# Fitting an antibody to a SWIM domain protein

The target surface under this antibody runs from a stretch of beta strands, across a patch of proline, methionine and tyrosine, to a cluster of helical arginines. It belongs to a zinc finger SWIM domain-containing protein from Halobacteriales. The structures and outcomes here are all computed, so any statement about binding is a prediction from a modelled interface.

The target sequence: MSTTTSYDDALATRPFKHAIDRRDRRALSERLVVLEHGPDVYRVYSEDGTEYLVDIRTPSCTCPDFMYRDADCKHIRRARIEAGEHDLDSLAATVDGTIEKLDDHIANLAAQRAELVRLQRDIDRFGDDA

The starting antibody Fv: VH: QVQLVQSGAEVKKPGASVKVSCKASGYTFTDHFIHWVRQAPGQGLEWMGYIDPDDGYTKYAQNFQDRVTMTRDTSISTAYMELSRLRSDDTAVYYCARKGTGGLAGLFLGYWGQGTTVTVSS VL: DIVMSQSPSSLSASVGDRVTITCKSSQSLRLEQFGLNYLAWYQQKPGKSPKLLIYWASSLASGVPDRFSGSGSGTDFTLTISSLQPEDFATYYCQQAWKYSTFGQGTKLEIK

In silico complex, binder last:
């Protein structure tokens, strides 16, 4: 199997912060507390103690991100995760694929560095006569 | 403790621009929208718009849409409001504000800056 | 655009009086799924920044005395001060927070 990746292909994956939706990242990483309130309805507490009401069906949330930006906010996503209704397998696969691409970029850059180190030694051999 | 500290008073001539700053402290700056509200002398509160500091998304009130620009610098936790083509009726105190904490207070403005007086006179 | 209308524009009252201020919205502010209304009340004293009093139409903000109360739903809302105190001299604003923000024109409360 060919593993050669062109330098241009490696650059096409920048910037990596956009590979995973930031609301998914925040839903997973932030200290949110989710409590049941009724069927498909949850109370989601942020670190500052603010309570948001979430309906995972419609969906809806009382937070500014939903109300002002019409977004599936981190609160909706977190409530879905806790309810077992968010596709974590697909997200995990995307993260794994992104890590693999980053590993390829790291290997390519390491190879380029090694070539320059070799060239540096070659130049030094010509400089010995000074 | 959440604090919003604004830049000092400004005196401008008609046609100029003003840029007011709002430095946030006591919380993660990118977690909460910053709203801008002004108040002309003897008048009520007038909402100008908001910025989401996380990605810079903005929404402006209709009557400011073509003259206001809201930005932020996340490295120094500071939001900015710039109003261009100033007129005498832009003389006002300009406030930045953030949502309150606790309970269901998530959309409502519980923390306010001290205000910045902008005077536009020829 | 959602228009917020306050009534009255000003009033005078004595310490101990019950004061009522109304606010009307041009559109319903009720979020039916949760039974919540996107309305807040603010107090502003001369030379000071506004202070949040009431959120979600009827919930008291932290540190606000219980003589303040909010009521109403949909388009019609009321702020009540049950026993007026000298420190309640101020201007009061309602605010809608449905998708964006609009303030009422304010009600100036003067204490005799």
């Amino acid at each position: 199997m060919s593993t050669t990746t062109s330098y241009d292909d490696a650059l096409a994956t920048r910037p990596f912060k956009h590979a995973i939706d930031r609301r998914d990242r925040r839903a997973l990483s932030e200290r949110l507390v989710v409590l049941e309130h009724g069927p498909d309805v949850y109370r989601v507490y942020s670190e500052d103690g603010t309570e948001y009401l979430v309906d995972i069906r419609t969906p809806s949330c009382t937070c500014p991100d939903f109300m002002y930006r019409d977004a599936d906010c981190k609160h909706i996503r977190r409530a879905r995760i806790e309810a077992g209704e968010h596709d974590l397998d697909s997200l995990a696969a995307t993260v794994d694929g992104t890590i693999e691409k980053l590993d390829d970029h790291i290997a390519n850059l390491a190879a380029q560095r090694a070539e320059l180190v070799r060239l540096q030694r070659d130049i030094d051999r010509f400089g010995d006569d000074a | 403790q959440v604090q919003l500290v604004q830049s000092g008073a400004e005196v401008k001539k008609p046609g100029a621009s003003v840029k007011v700053s709002c430095k946030a402290s006591g919380y993660t700056f990118t977690d909460h929208f910053i709203h801008w509200v002004r108040q002309a002398p003897g008048q009520g509160l007038e909402w100008m718009g908001y910025i989401d500091p996380d990605d810079g998304y903005t929404k402006y009130a209709q009557n400011f849409q073509d003259r206001v620009t809201m930005t932020r610098d996340t490295s120094i936790s500071t939001a900015y409001m710039e109003l261009s083509r100033l007129r005498s009726d832009d003389t006002a105190v300009y406030y930045c504000a953030r949502k309150g904490t606790g309970g269901l207070a998530g959309l409502f403005l519980g923390y306010w800056g001290q205000g910045t007086t902008v005077t536009v006179s020829s | 655009d959602i228009v917020m209308s306050q009534s009255p524009s000003s009033l005078s009252a004595s310490v101990g009086d019950r004061v009522t201020i109304t606010c009307k919205s041009s559109q319903s502010l009720r979020l039916e799924q949760f039974g919540l209304n996107y309305l807040a009340w603010y107090q502003q004293k001369p030379g000071k920044s506004p202070k949040l009093l009431i959120y979600w139409a009827s919930s008291l903000a932290s540190g606000v005395p219980d003589r303040f109360s909010g009521s109403g739903s949909g388009t019609d809302f009321t702020l009540t001060i049950s026993s007026l105190q000298p420190e309640d001299f101020a201007t009061y604003y309602c605010q809608q927070a449905w998708k964006y923000s609009t303030f009422g024109q304010g009600t100036k409360l003067e204490i005799k």

H: and L: mark the antibody's heavy and light chains, each numbered sequentially, while target residues have no prefix. Each trial mutates the best design so far, the baseline, and is compared with it.

## CDR-H3 and the light-chain loops

What happens with H:Gly102 to Arg and H:Gly106 to Phe? The variant ranks far worse and has no reliable pose. In the starting design, these CDR-H3 glycines lightly touch the target around Thr50. Large side chains may crowd that approach or distort the loop, though either mutation could be responsible.

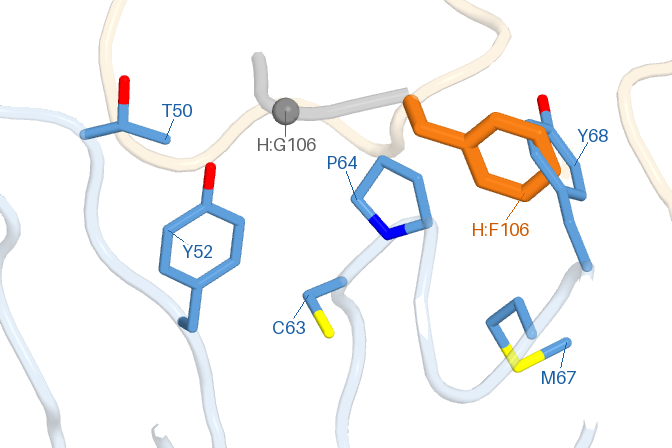
H:Gly106 to Phe, laid onto the baseline pose near Thr50, Tyr52 and Pro64, with the old residue gray, the new one orange and the target blue. Dashes in these pictures mark polar contacts in a single prediction; the text follows the consensus of the predictions, so the two can differ.

How does the light chain take L:Leu36 to Gly and L:Trp98 to Gly? This pair ranks better and becomes the baseline. The CDR-L1 leucine only grazes Leu53 and Thr62, and its replacement has no stable contact. In CDR-L3, a faint touch on Met67 becomes one on Tyr68. Removing bulk may let other residues settle: H:Lys59 takes over from H:Tyr50 in hydrogen bonding to the Tyr68 backbone, while H:Lys99 trades its Asp48 salt bridge for packing on Pro64 and a hydrogen bond to Tyr68.

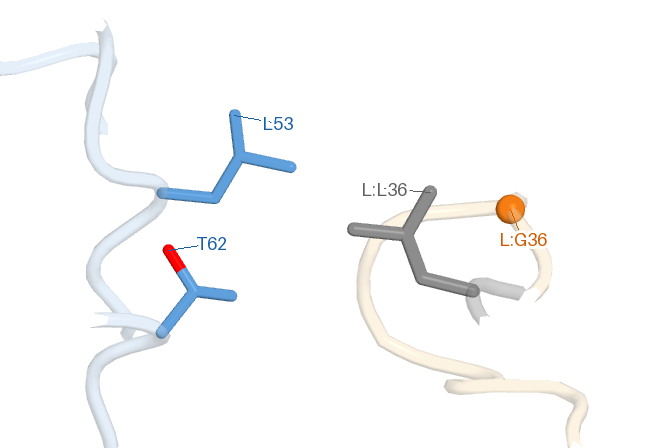
L:Leu36 to Gly, beside Leu53 and Thr62.

What about H:Gly100 to Leu with L:Gly98 to Arg? The result ranks far worse, and the antibody cannot be placed with confidence. The two glycines brush Thr50 and Tyr68, respectively, so there is little direct contact to lose. Added bulk or charge is a likelier cause.

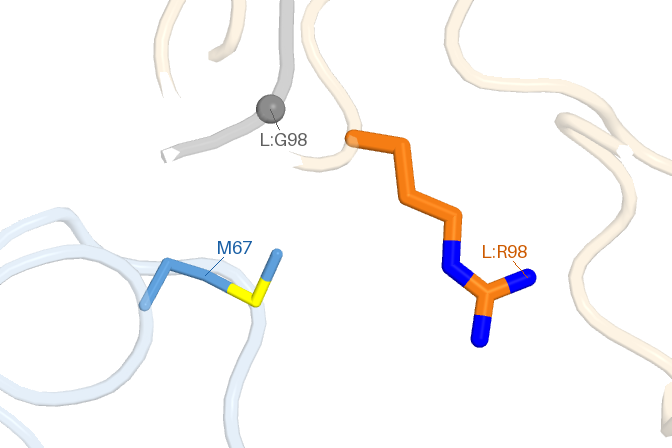
L:Gly98 to Arg, overlaid on the baseline pose near Met67.

Where do H:Leu104 to Asn and L:Gly98 to Ile lead? They rank far worse, leaving the pose uncertain. In the baseline, H:Leu104 lies against Glu51 and Leu53 on the target strand. Polar asparagine is plausibly a poor substitute in that packing, although this trial does not separate the mutations.

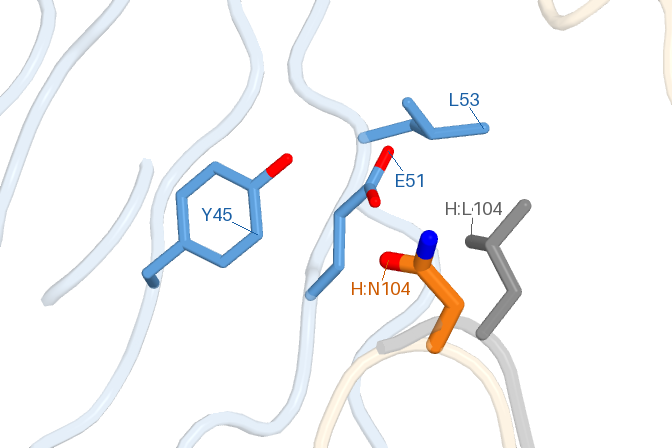
H:Leu104 to Asn, laid onto the baseline pose near Tyr45, Glu51 and Leu53.

How do two positive charges fare, H:Gly103 to Arg and L:Gly98 to Lys? This design ranks far worse, with no dependable pose. The backbone of H:Gly103 hydrogen bonds to the backbones of Gly49 and Glu51. Arginine might disturb that pairing, or lysine might sit badly near Tyr68.

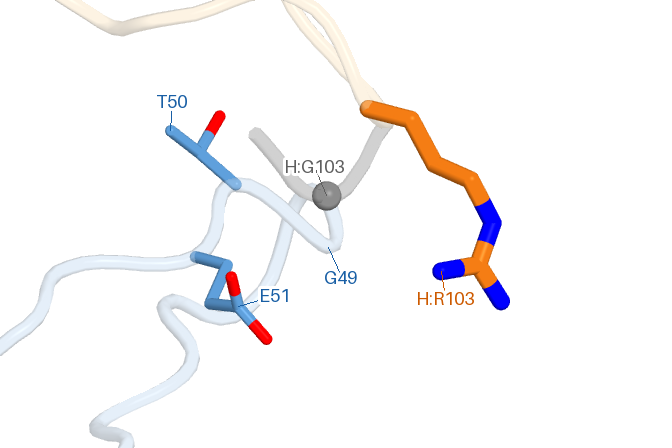
H:Gly103 to Arg, with Gly49, Thr50 and Glu51.

## The strand surface and Tyr68

What follows from replacing two aromatics, H:Tyr50 to Val and L:Phe34 to Thr? The design ranks about the same, so the baseline stays. Valine in CDR-H2 still packs against Tyr68. Threonine keeps only Leu53 from the phenylalanine's broad footprint over Val41, Leu53, Val54, Asp55 and Thr62. New contacts to Tyr68 from H:Trp47 and H:Tyr57 may compensate, even as H:Lys59 and H:Lys99 lose theirs.

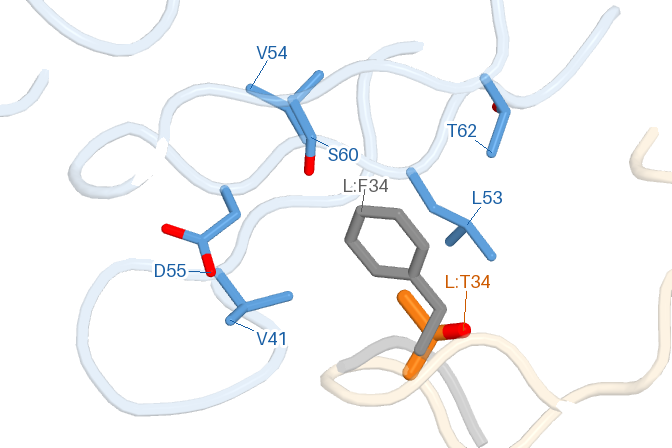
L:Phe34 to Thr, facing Val41, Leu53, Val54 and Thr62.

And the combination of H:Gly100 to Leu, H:Leu104 to Gln and L:Phe34 to Trp? It ranks far worse and yields no trustworthy pose. All three positions face the strand in the baseline. Leucine at H:100 and a polar amide at H:104 both echo earlier losses, so the tryptophan's own effect is unknown.

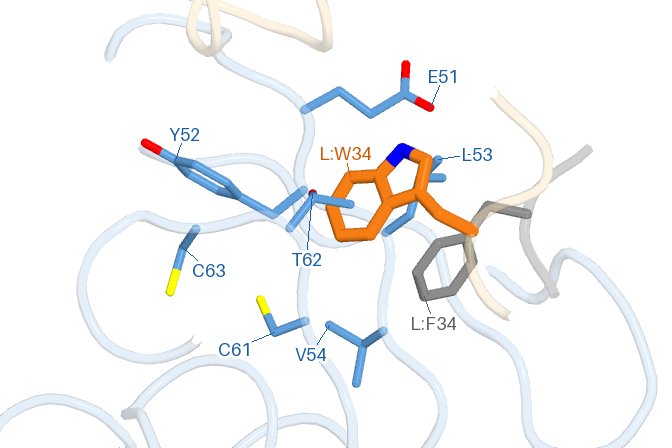
L:Phe34 to Trp, overlaid on the baseline pose near Leu53, Val54 and Thr62.

How does CDR-H3 respond to H:Gly102 to Leu and H:Gly106 to Arg? The pair ranks far worse, and its placement is unresolved. Both glycines skim Thr50 in the baseline. Two chemically different pairs of large residues give the same result here, suggesting that at least one position needs glycine's size or flexibility.

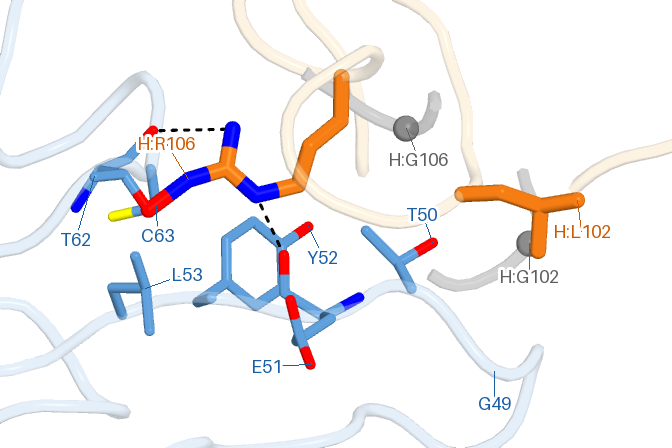
H:Gly102 to Leu and H:Gly106 to Arg, along the target from Gly49 to Leu53.

What comes of H:His35 to Trp with L:Gly98 to Ile? The variant ranks better, and both mutations are carried forward. Histidine in CDR-H1 packs against Tyr68 alone, whereas the larger tryptophan also reaches Pro64, a plausible gain because proline stacks well on aromatic rings. The isoleucine only brushes Met67 and Tyr68. Elsewhere, H:Arg98 gains a salt bridge to Asp48 and the H:Gly100 backbone bonds to Thr50. Since isoleucine is tolerated here, its earlier partner, H:Leu104 to Asn, looks the likelier cause of that loss.

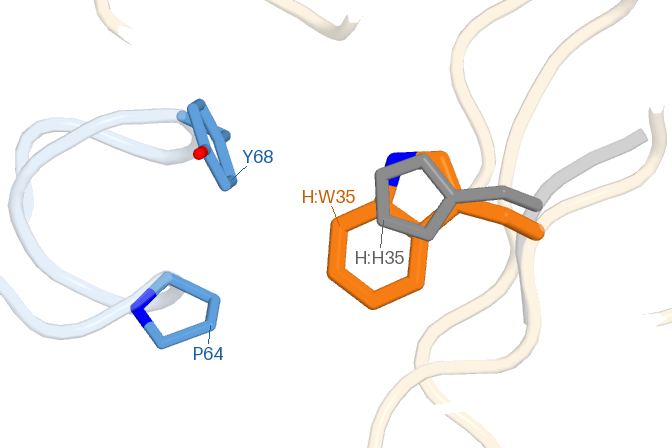
H:His35 to Trp, beside Pro64 and Tyr68.

## From the base of CDR-H3 to the strand edge

What is the effect of H:Lys99 to Trp and H:Gly100 to Ser? Together they rank worse. Tryptophan keeps the packing on Pro64 but lacks the lysine's hydrogen bond to Tyr68, and serine loses the glycine's backbone bond to Thr50. The H:Arg98 salt bridge to Asp48 and the H:Gly103 bond to Gly49 also disappear, suggesting a loop shift that new contacts elsewhere do not repay.

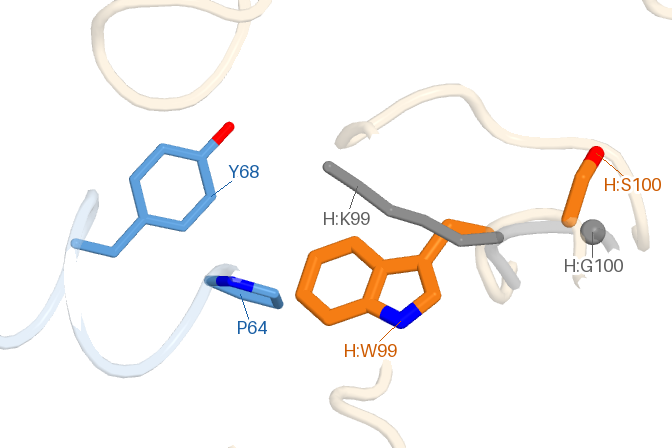
H:Lys99 to Trp and H:Gly100 to Ser, with Pro64 and Tyr68.

How do H:Gly103 to Lys and L:Gln33 to Pro compare with the baseline? They rank worse. Lysine preserves the backbone pairing with Gly49 and Glu51, so those bonds do not strictly require glycine. Proline exchanges the glutamine's hydrogen bond to Ser60 for packing on Val41 and Asp55, and H:Gly100 loses its bond to Thr50. The missing hydrogen bonds may explain the drop.

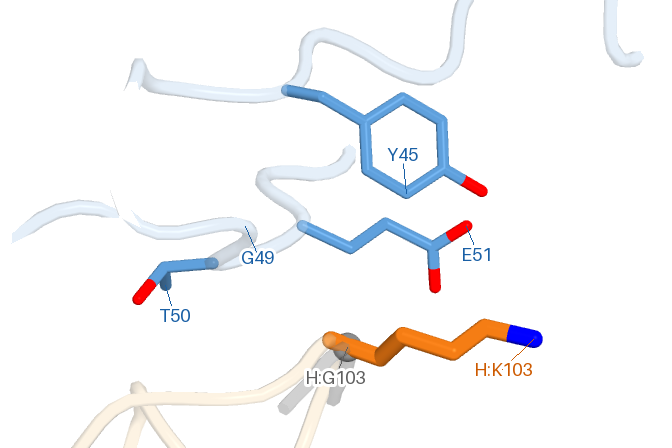
H:Gly103 to Lys, near Tyr45, Gly49, Thr50 and Glu51.

What about two hydrophobic swaps, H:Leu107 to Ile and L:Phe34 to Val? The design ranks far worse, without a credible pose. In the baseline, H:Leu107 rests on Tyr52 and Thr62, and L:Phe34 spreads across the neighbouring strand surface. Threonine, similar in shape to valine, is tolerated at L:34 in an earlier trial. That casts suspicion on isoleucine's branching close to the backbone, without proving it responsible.

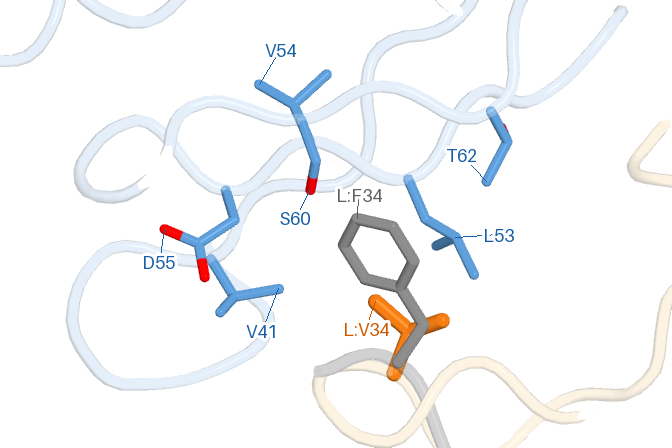
L:Phe34 to Val, with Val41, Leu53, Asp55 and Thr62.

## Around Pro64 and Tyr68

Where do H:Lys99 to Pro, L:Gly36 to Leu and L:Ile98 to Gly leave the design? It ranks better, and all three enter the baseline. Their own contacts do not explain why: proline merely grazes Pro64 and gives up the hydrogen bond to Tyr68, while both light-chain residues make only faint contact. Proline may favor a useful CDR-H3 shape. Farther away, H:Thr30 gains a hydrogen bond to Arg26, H:Phe33 reaches Asp65 and H:Asp55 packs against Arg22, although the H:Arg98 salt bridge is lost.

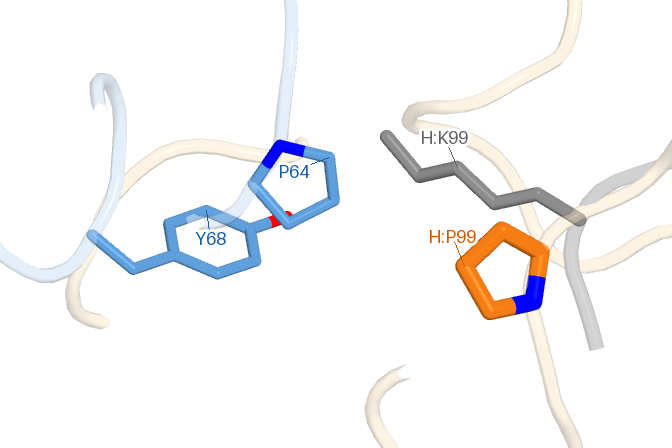
H:Lys99 to Pro, beside Pro64 and Tyr68.

What do H:Phe33 to Pro and L:Gly98 to Trp bring? The variant ranks worse. The CDR-H1 phenylalanine spans Pro64, Asp65, Tyr68 and Arg69, while proline retains only Pro64, and nearby H:Thr30 loses its bond to Arg26. Tryptophan adds packing on Met67, but that apparently cannot make up for the lost coverage.

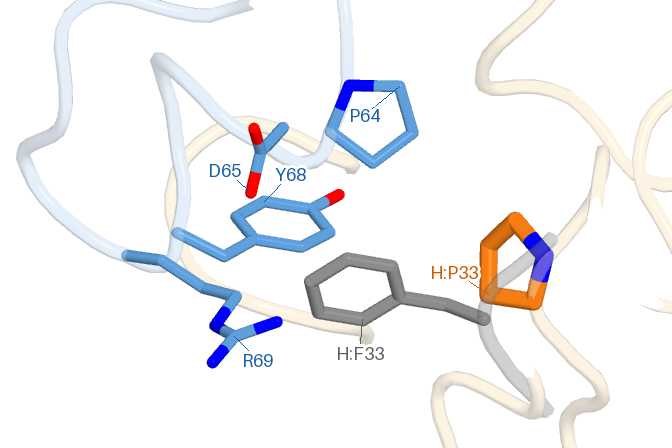
H:Phe33 to Pro, facing Pro64, Asp65, Tyr68 and Arg69.

How do H:Lys59 to Arg and L:Ala97 to Val fare? The ranking is essentially unchanged, and neither is kept. Arginine makes the same hydrogen bond to the Tyr68 backbone as lysine. Valine packs against Tyr68 where alanine offers a backbone hydrogen bond, which looks like a roughly even exchange.

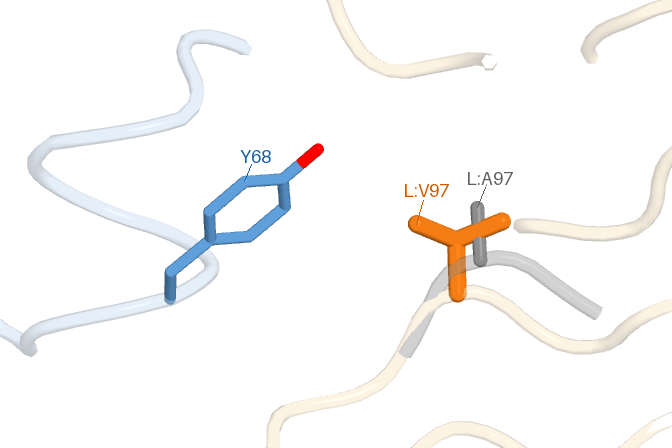
L:Ala97 to Val, next to Tyr68.

## The whole interface

The best design overall differs from the start by H:His35 to Trp, H:Lys99 to Pro and L:Trp98 to Gly. It ranks far better than the start and has a confidently predicted interface.

Its sequence: VH: QVQLVQSGAEVKKPGASVKVSCKASGYTFTDHFIWWVRQAPGQGLEWMGYIDPDDGYTKYAQNFQDRVTMTRDTSISTAYMELSRLRSDDTAVYYCARPGTGGLAGLFLGYWGQGTTVTVSS VL: DIVMSQSPSSLSASVGDRVTITCKSSQSLRLEQFGLNYLAWYQQKPGKSPKLLIYWASSLASGVPDRFSGSGSGTDFTLTISSLQPEDFATYYCQQAGKYSTFGQGTKLEIK

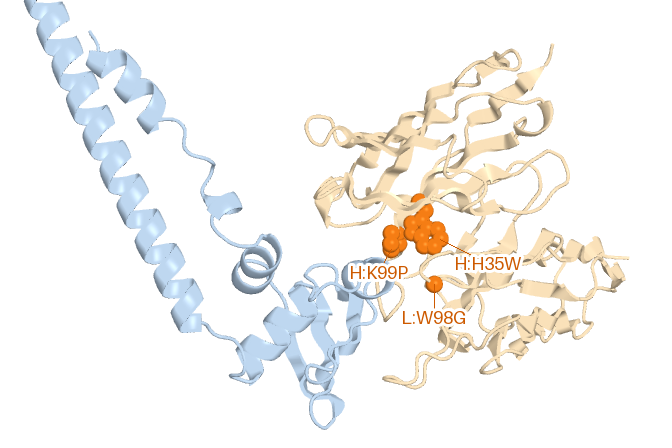
The final complex, with the target pale blue, the antibody pale orange and the side chains that differ from the start as orange spheres.

The predictions favor aromatic and hydrophobic cover over Pro64, Met67 and Tyr68, supplied by H:Phe33, H:Trp35 and H:Leu107. At the rim, either lysine or arginine at H:59 can bond to the Tyr68 backbone. Aspartates at H:31, H:52, H:54 and H:55 complement Arg22, Arg26 and Arg69, though no trial tests them.

Along the strand, the models favor a glycine-rich CDR-H3 that pairs backbone to backbone through H:103, with leucine at H:104 and, in the best combination, proline at H:99. L:Phe34 adds broad packing, although smaller residues there and at H:50 are tolerated together.

Because the mutations come in groups, the cautions are inferences. The predictions argue against bulk at H:100, H:102 and H:106, long positive side chains at H:103 or L:98, polar amides at H:104, isoleucine at H:107 and replacing the aromatic ring at H:33 with proline.